The target is a YdhG-like domain-containing protein from unclassified Candidatus Saccharibacteria.

Target sequence: MSAIDDYFQTITPDQAAELERIRALVKAAAPDVEELIEYGIPAFKYKGKYMIGFAIYKKHISLFPSSEPIEVFEDDLTNFTVSKGTIQFSLQNKIPTSLLKKIISHRIKSIDAITKGAK

Starting nanobody, numbered sequentially along the chain: QVQLVESGGGLVQPGGSLRLSCAASRSFSSFLFMGWYRQAPGKERESVASHIFGGDTYYADSVKGRFTISRDNAKNTVYLQMNSLKPEDTAVYYCTTLDDETGERSWGQGTQVTVSS

Computed backbone of the complex, before any changes:
Amino acid sequence: MSAIDDYFQTITPDQAAELERIRALVKAAAPDVEELIEYGIPAFKYKGKYMIGFAIYKKHISLFPSSEPIEVFEDDLTNFTVSKGTIQFSLQNKIPTSLLKKIISHRIKSIDAITKGAK
Amino acid sequence: QVQLVESGGGLVQPGGSLRLSCAASRSFSSFLFMGWYRQAPGKERESVASHIFGGDTYYADSVKGRFTISRDNAKNTVYLQMNSLKPEDTAVYYCTTLDDETGERSWGQGTQVTVSS
Repeated sequence: MSAIDDYFQTITPDQAAELERIRALVKAAAPDVEELIEYGIPAFKYKGKYMIGFAIYKKHISLFPSSEPIEVFEDDLTNFTVSKGTIQFSLQNKIPTSLLKKIISHRIKSIDAITKGAK
Repeated sequence: QVQLVESGGGLVQPGGSLRLSCAASRSFSSFLFMGWYRQAPGKERESVASHIFGGDTYYADSVKGRFTISRDNAKNTVYLQMNSLKPEDTAVYYCTTLDDETGERSWGQGTQVTVSS
């Protein structure tokens, strides 16, 4: 049982199902991700680096993909409230699977580029 | 290279208050997360409070209602206001950040907080 499984026990079943949808997409794209709680939120590390995280709040759900994917996919995010490194969404206004895959893939490529450049 | 400088630790009686400060060598726009961890002797380092730069905050259950995280963007400084301190809060308190672009974590050198009668 991962630390993220423990987090899922603290939220509603519908909220957990949505976060599980996102977790499944992350793991499909990067099967070797480390699951953890970091800065108090569920997060994934890829090759030792923070990749993406998410959390449930009182009035919204947040995805934390860092700032660059939000800038890159700005035109696809017009139906969402965004800020530095954060996409706010809800069970009533979910991030589409195709967009989640683009964001996740972008994070993987960015981390791969940094890792390949390391000595 | 991010430099994090903590200050404000010290010796205080139970029930007292301290305010920790952490000044960062870069603008807060460089960070996705910023916060405080602590490590007591013989224990693992644990998350205390975090500021998520979308506006949300996290607090460990053991400090909720007693500790408050805040920030001053103009000074690139995050604060931890610690009220109603207990002996169990005795630890080295570390400031920590997560770089928004690289996903790398940075740590300060730590500041000792001792709560003793």

All structures and binding effects described here were computed, not measured.

## Round 1: Leu98Val

Leu98, in the nanobody's CDR3, lay against target Tyr39 and Tyr50. Shortening it to valine was predicted to weaken binding greatly. No reliable pose emerged, but valine may be too short to reach both rings.

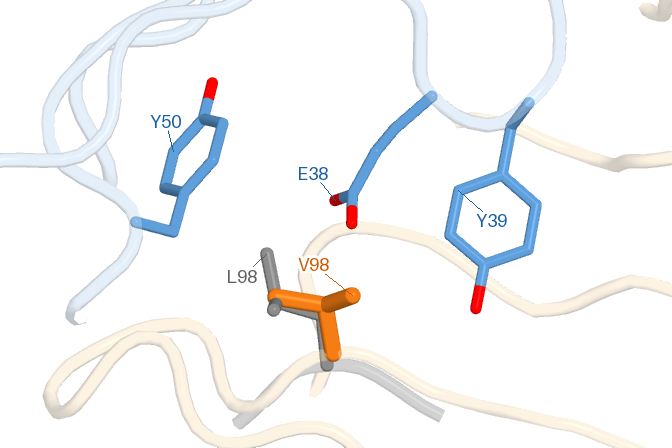
Leu98Val near target Glu38, Tyr39 and Tyr50, with the old side chain gray, the new one orange and target residues blue. Only one of the repeated predictions is pictured each time, with dashes for its possible hydrogen bonds; only those that persist from model to model count as bonds in the text.

## Round 2: Glu104Tyr

Glu104 in CDR3 formed a salt bridge with target Lys49. With tyrosine there, predicted affinity fell. The ring rested against Lys49, and nanobody Asp100 lost a backbone hydrogen bond to target Ser66. Nonpolar contact probably could not make up for the charge pair.

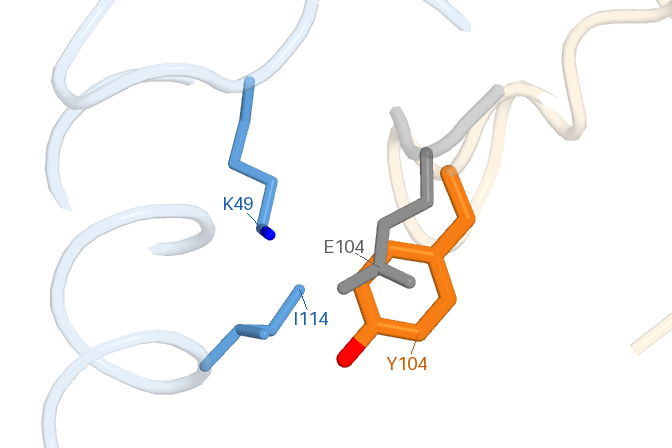
Glu104Tyr with target Lys49 and Ile114.

## Round 3: Thr97Ile

The backbone of CDR3 residue Thr97 hydrogen-bonded to target Tyr39. Isoleucine came out behind in the prediction. Its pose was uncertain, and a backbone bond does not explain a side-chain preference.

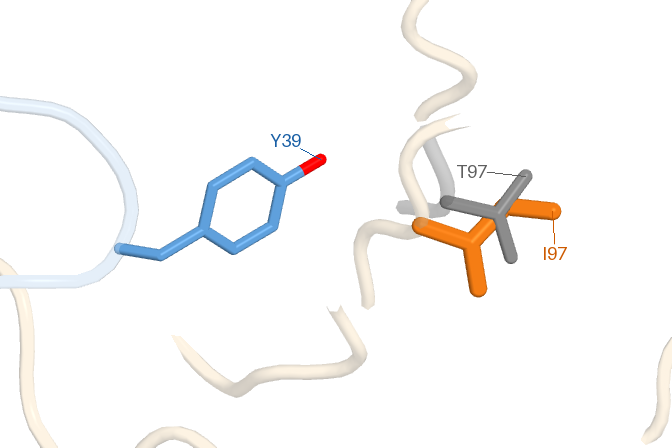
Thr97Ile beside target Tyr39.

## Round 4: Ser50Asp

Ser50 in CDR2 touched target Tyr39 and hydrogen-bonded to its backbone. Aspartate was expected to hurt binding. The complex could not be modelled with confidence, but a larger, charged group may fit poorly so near the target's main chain.

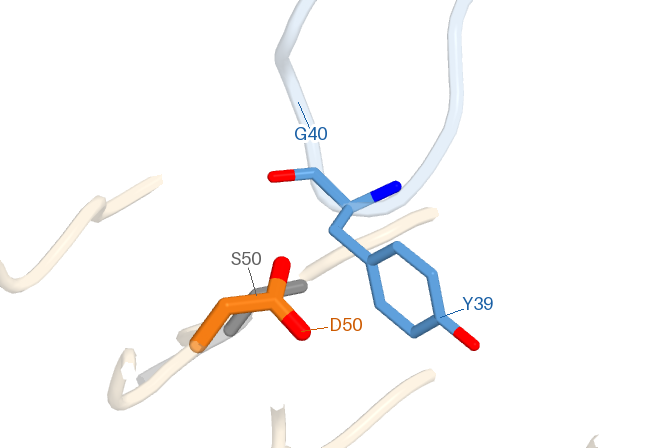
Ser50Asp with target Tyr39 and Gly40.

## Round 5: Ser50Met

Methionine next replaced the same serine beside target Tyr39. Predicted affinity fell sharply, again without a dependable pose. Methionine is longer and lacks the hydroxyl, so both crowding and a lost hydrogen bond are plausible causes.

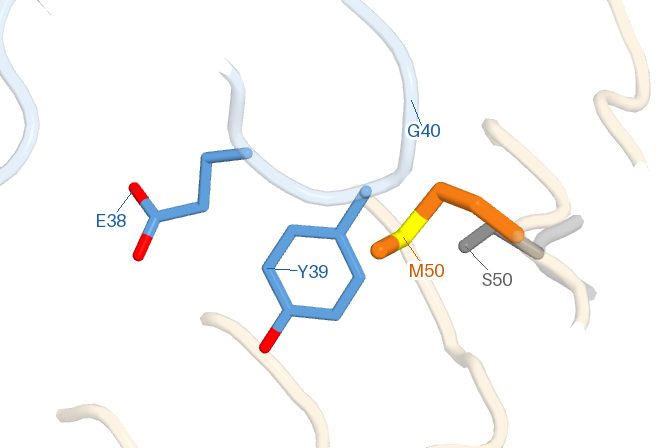
Ser50Met laid onto the earlier design's pose, with target Glu38, Tyr39 and Gly40.

## Round 6: Leu98Tyr

Leu98, the CDR3 contact with target Tyr39 and Tyr50, became tyrosine. Predicted affinity was essentially unchanged, and leucine stayed. The new ring met both target tyrosines and hydrogen-bonded to Ser66, while nanobody Glu101 paired with target Lys84. However, nanobody Leu32, Asp56 and Tyr58 each lost a contact, perhaps cancelling the gains. Unlike valine, tyrosine seems to have had enough reach.

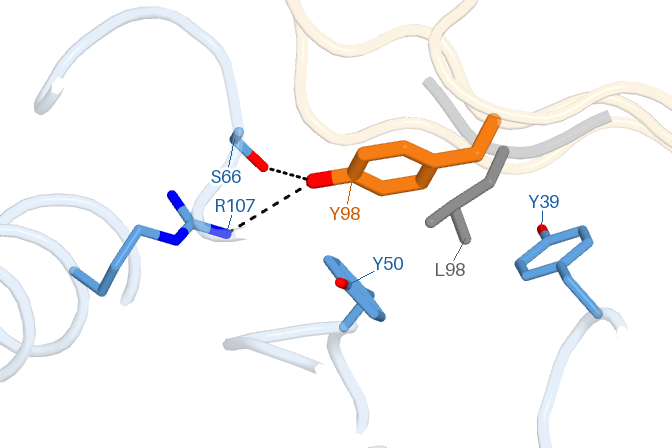
Leu98Tyr among target Tyr39, Tyr50, Ser66 and Arg107.

## Round 7: Phe31Leu

Phe31 in CDR1 had no consistent contact with the target. Leucine was predicted to weaken binding severely, and gave no trustworthy pose. The contacts do not explain this, though the ring may support the loop carrying interface residues Leu32 and Phe33.

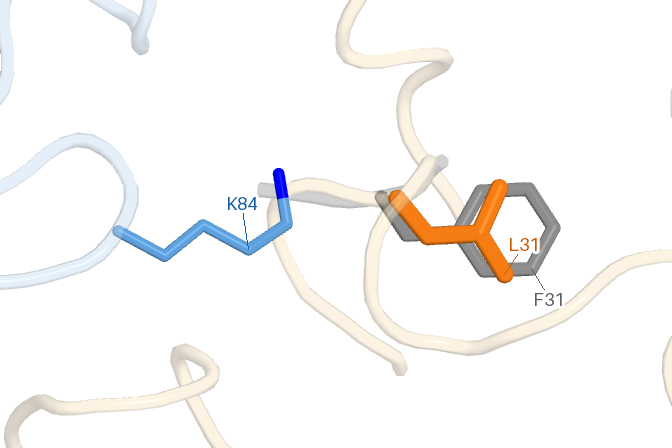
Phe31Leu laid onto the earlier design's pose, with target Lys84.

## Round 8: Ser50Tyr

Tyrosine replaced CDR2 Ser50, which bonded to the backbone of target Tyr39. It came out behind in the prediction, with its placement unresolved. Every replacement here was larger than serine, suggesting a tight site, although size alone cannot explain why methionine fared worst.

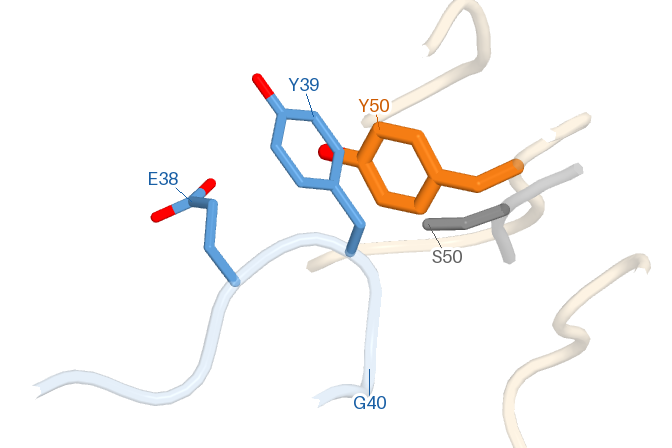
Ser50Tyr with target Glu38, Tyr39 and Gly40.

## Round 9: Phe33Trp

Phe33 in CDR1 nestled among target Tyr39, Ile41, Tyr50 and Phe64. Tryptophan was expected to hurt binding badly. No convincing pose was found, but its double ring may be too bulky for this hydrophobic cluster.

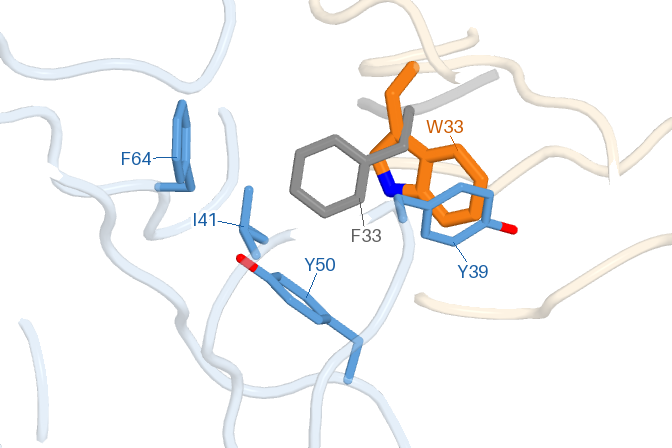
Phe33Trp laid onto the earlier design's pose, with target Tyr39, Ile41, Tyr50 and Phe64.

## Round 10: Asp56Arg

Asp56 in CDR2 leaned on target Tyr57 and hydrogen-bonded to His60. Arginine came out far behind in the prediction. The pose was unreliable, but a long, positive side chain may be a poor substitute for a compact hydrogen-bond acceptor.

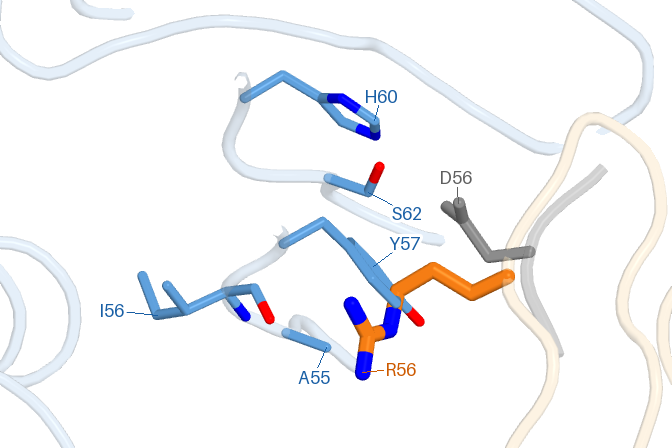
Asp56Arg laid onto the earlier design's pose, with target Ala55, Ile56, Tyr57, His60 and Ser62.

## Round 11: Arg105Ala

Arg105 in CDR3 contacted target Glu38 and Tyr39, forming a salt bridge with the glutamate. With alanine, predicted affinity rose substantially, making this the best design so far.

Ala105 had no steady target contact. Elsewhere, the backbone of nanobody Gly54 bonded to target Ser83 and nanobody Thr102 met target Ile114, while Asp56 lost its bond to target His60. Removing the long arginine may have let the loops settle more favorably. A salt bridge does not always repay the cost of immobilizing a side chain and stripping away its water.

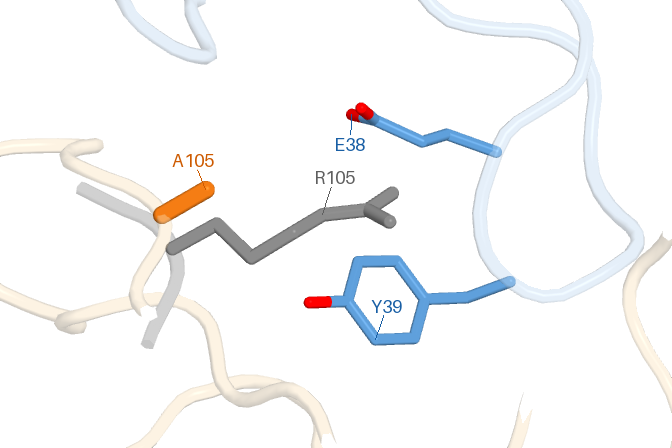
Arg105Ala with target Glu38 and Tyr39.

## Round 12: Phe53Ala

Phe53 in CDR2 rested on target Lys84. Alanine, introduced alongside Ala105, was predicted to strengthen binding and was kept.

Ala53 touched target Phe64 and formed a backbone hydrogen bond to Thr86. Nanobody Gly54 switched its backbone bond from target Ser83 to Thr86, and nanobody Ile52 reached target Tyr39. Losing the ring probably allowed CDR2 to sit closer to the target's strands.

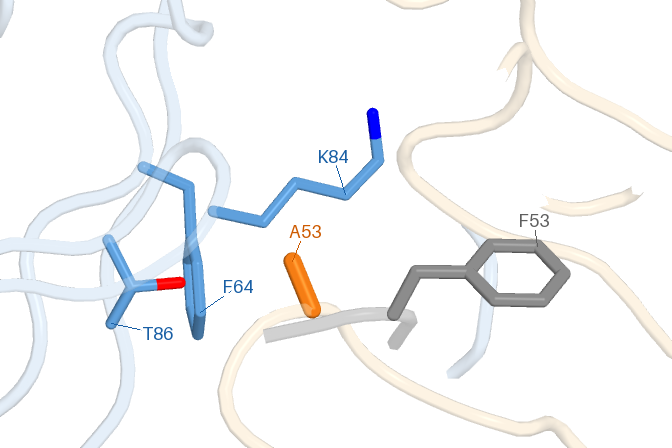
Phe53Ala with target Phe64, Lys84 and Thr86.

## Round 13: Asp56Asn

In the best design so far, Asp56 contacted only target Tyr57. Asparagine left predicted affinity about level and was not adopted. It kept that contact, suggesting, together with the arginine result, that compact polar shape mattered more than negative charge.

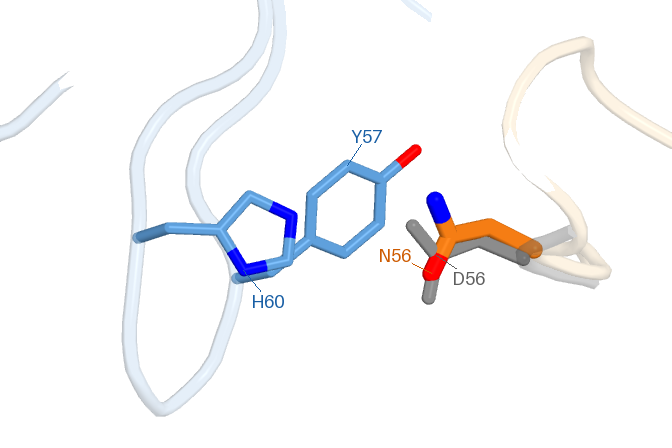
Asp56Asn with target Tyr57 and His60.

## Round 14: Phe33Trp

Phe33 still touched target Tyr39, Ile41, Tyr50 and Phe64 when tryptophan was tried in the design carrying both alanines. Predicted affinity dropped steeply. Trp33 kept the other contacts but missed Tyr50, and nanobody Ile52 lost touch with target Tyr39. As in round 9, the larger ring probably fitted the cluster poorly.

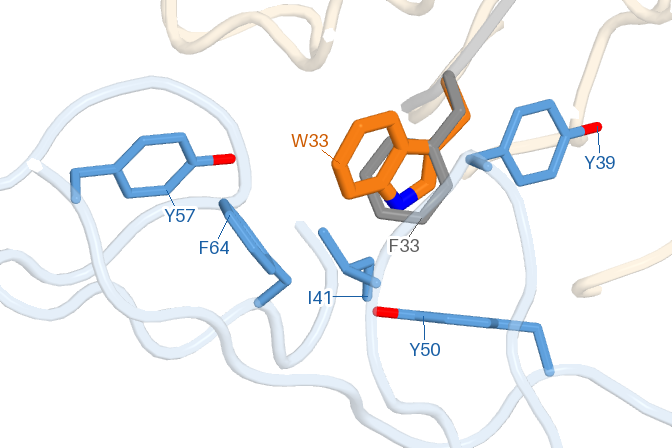
Phe33Trp among target Tyr39, Ile41, Tyr50, Tyr57 and Phe64.

## Round 15: Ile52Leu

Ile52 in CDR2 lay against target Tyr39 and Phe64. Leucine was expected to help, and it joined the two alanines in the best design so far.

Leu52 touched only Phe64, but nanobody Ser50 recovered its hydrogen bond to the target Tyr39 backbone, and Ala53 settled against target Gly85 and Thr86. Backbone bonds from nanobody Ala53 and Gly54 to target Thr86 disappeared, as did the one from Asp100 to target Ser66. Moving the side chain's branch point outward may have improved packing enough to outweigh these losses.

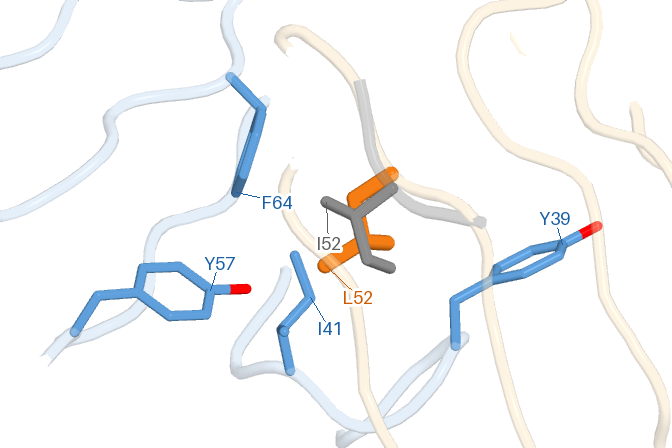
Ile52Leu with target Tyr39, Ile41, Tyr57 and Phe64.

## Round 16: Gly103Leu

Gly103 in CDR3 shared a backbone-to-backbone hydrogen bond with target Tyr50. Leucine was predicted to weaken binding and was discarded.

Leu103 contacted target Arg107 and Ile111, but the Tyr50 bond vanished. Nanobody Glu101 and Thr102 also lost their contacts with target Arg107 and Ile114, respectively, although the CDR2 bonds to Thr86 returned. Glycine probably permits a close backbone approach that leucine obstructs.

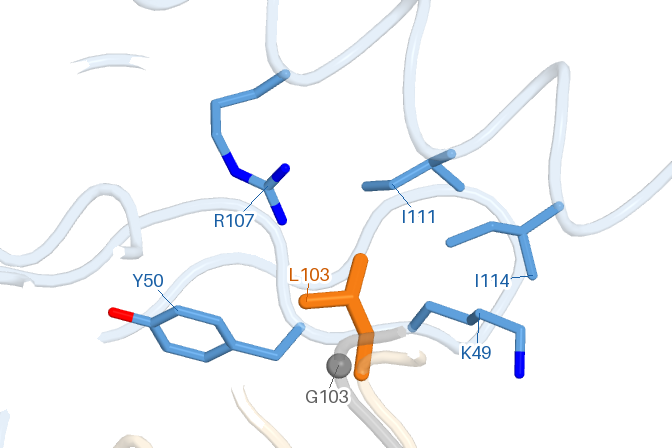
Gly103Leu with target Lys49, Tyr50, Arg107, Ile111 and Ile114.

## The resulting design and the target's preferences

The best design overall carried Ile52Leu, Phe53Ala and Arg105Ala. It came out far ahead of the starting nanobody in the prediction, with a confidently modelled interface.

Final sequence: QVQLVESGGGLVQPGGSLRLSCAASRSFSSFLFMGWYRQAPGKERESVASHLAGGDTYYADSVKGRFTISRDNAKNTVYLQMNSLKPEDTAVYYCTTLDDETGEASWGQGTQVTVSS

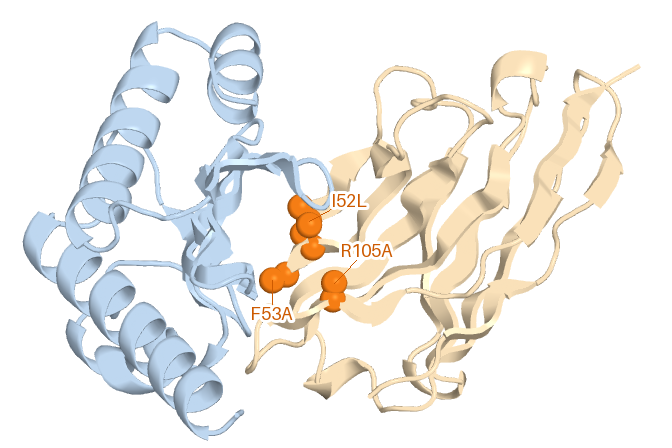
The whole final complex, with the target pale blue, the nanobody pale orange and the mutated side chains as orange spheres.

The modelled interface centers on target Tyr39, Ile41, Tyr50 and Phe64. Against this patch, the predictions favor phenylalanine at nanobody position 33, leucine at 52, and leucine or tyrosine at 98. They also favor the small serine at 50, which joins nanobody Tyr37 and Thr96 in hydrogen-bonding to target Tyr39.

Around that core, they favor a short polar residue at 56 near target Tyr57, glutamate at 104 opposite Lys49, and glycine at 103 beside the Tyr50 backbone. Nanobody Asp100 also pairs with target Lys84, though it was never varied. Alanine is preferred at 53 and 105, even at the price of a salt bridge to target Glu38.

The predictions argue against extra bulk at nanobody positions 33, 50 and 103, arginine at 56 and valine at 98. They also favor keeping Phe31 and Thr97, whose side chains appear to matter in ways that direct contacts do not reveal.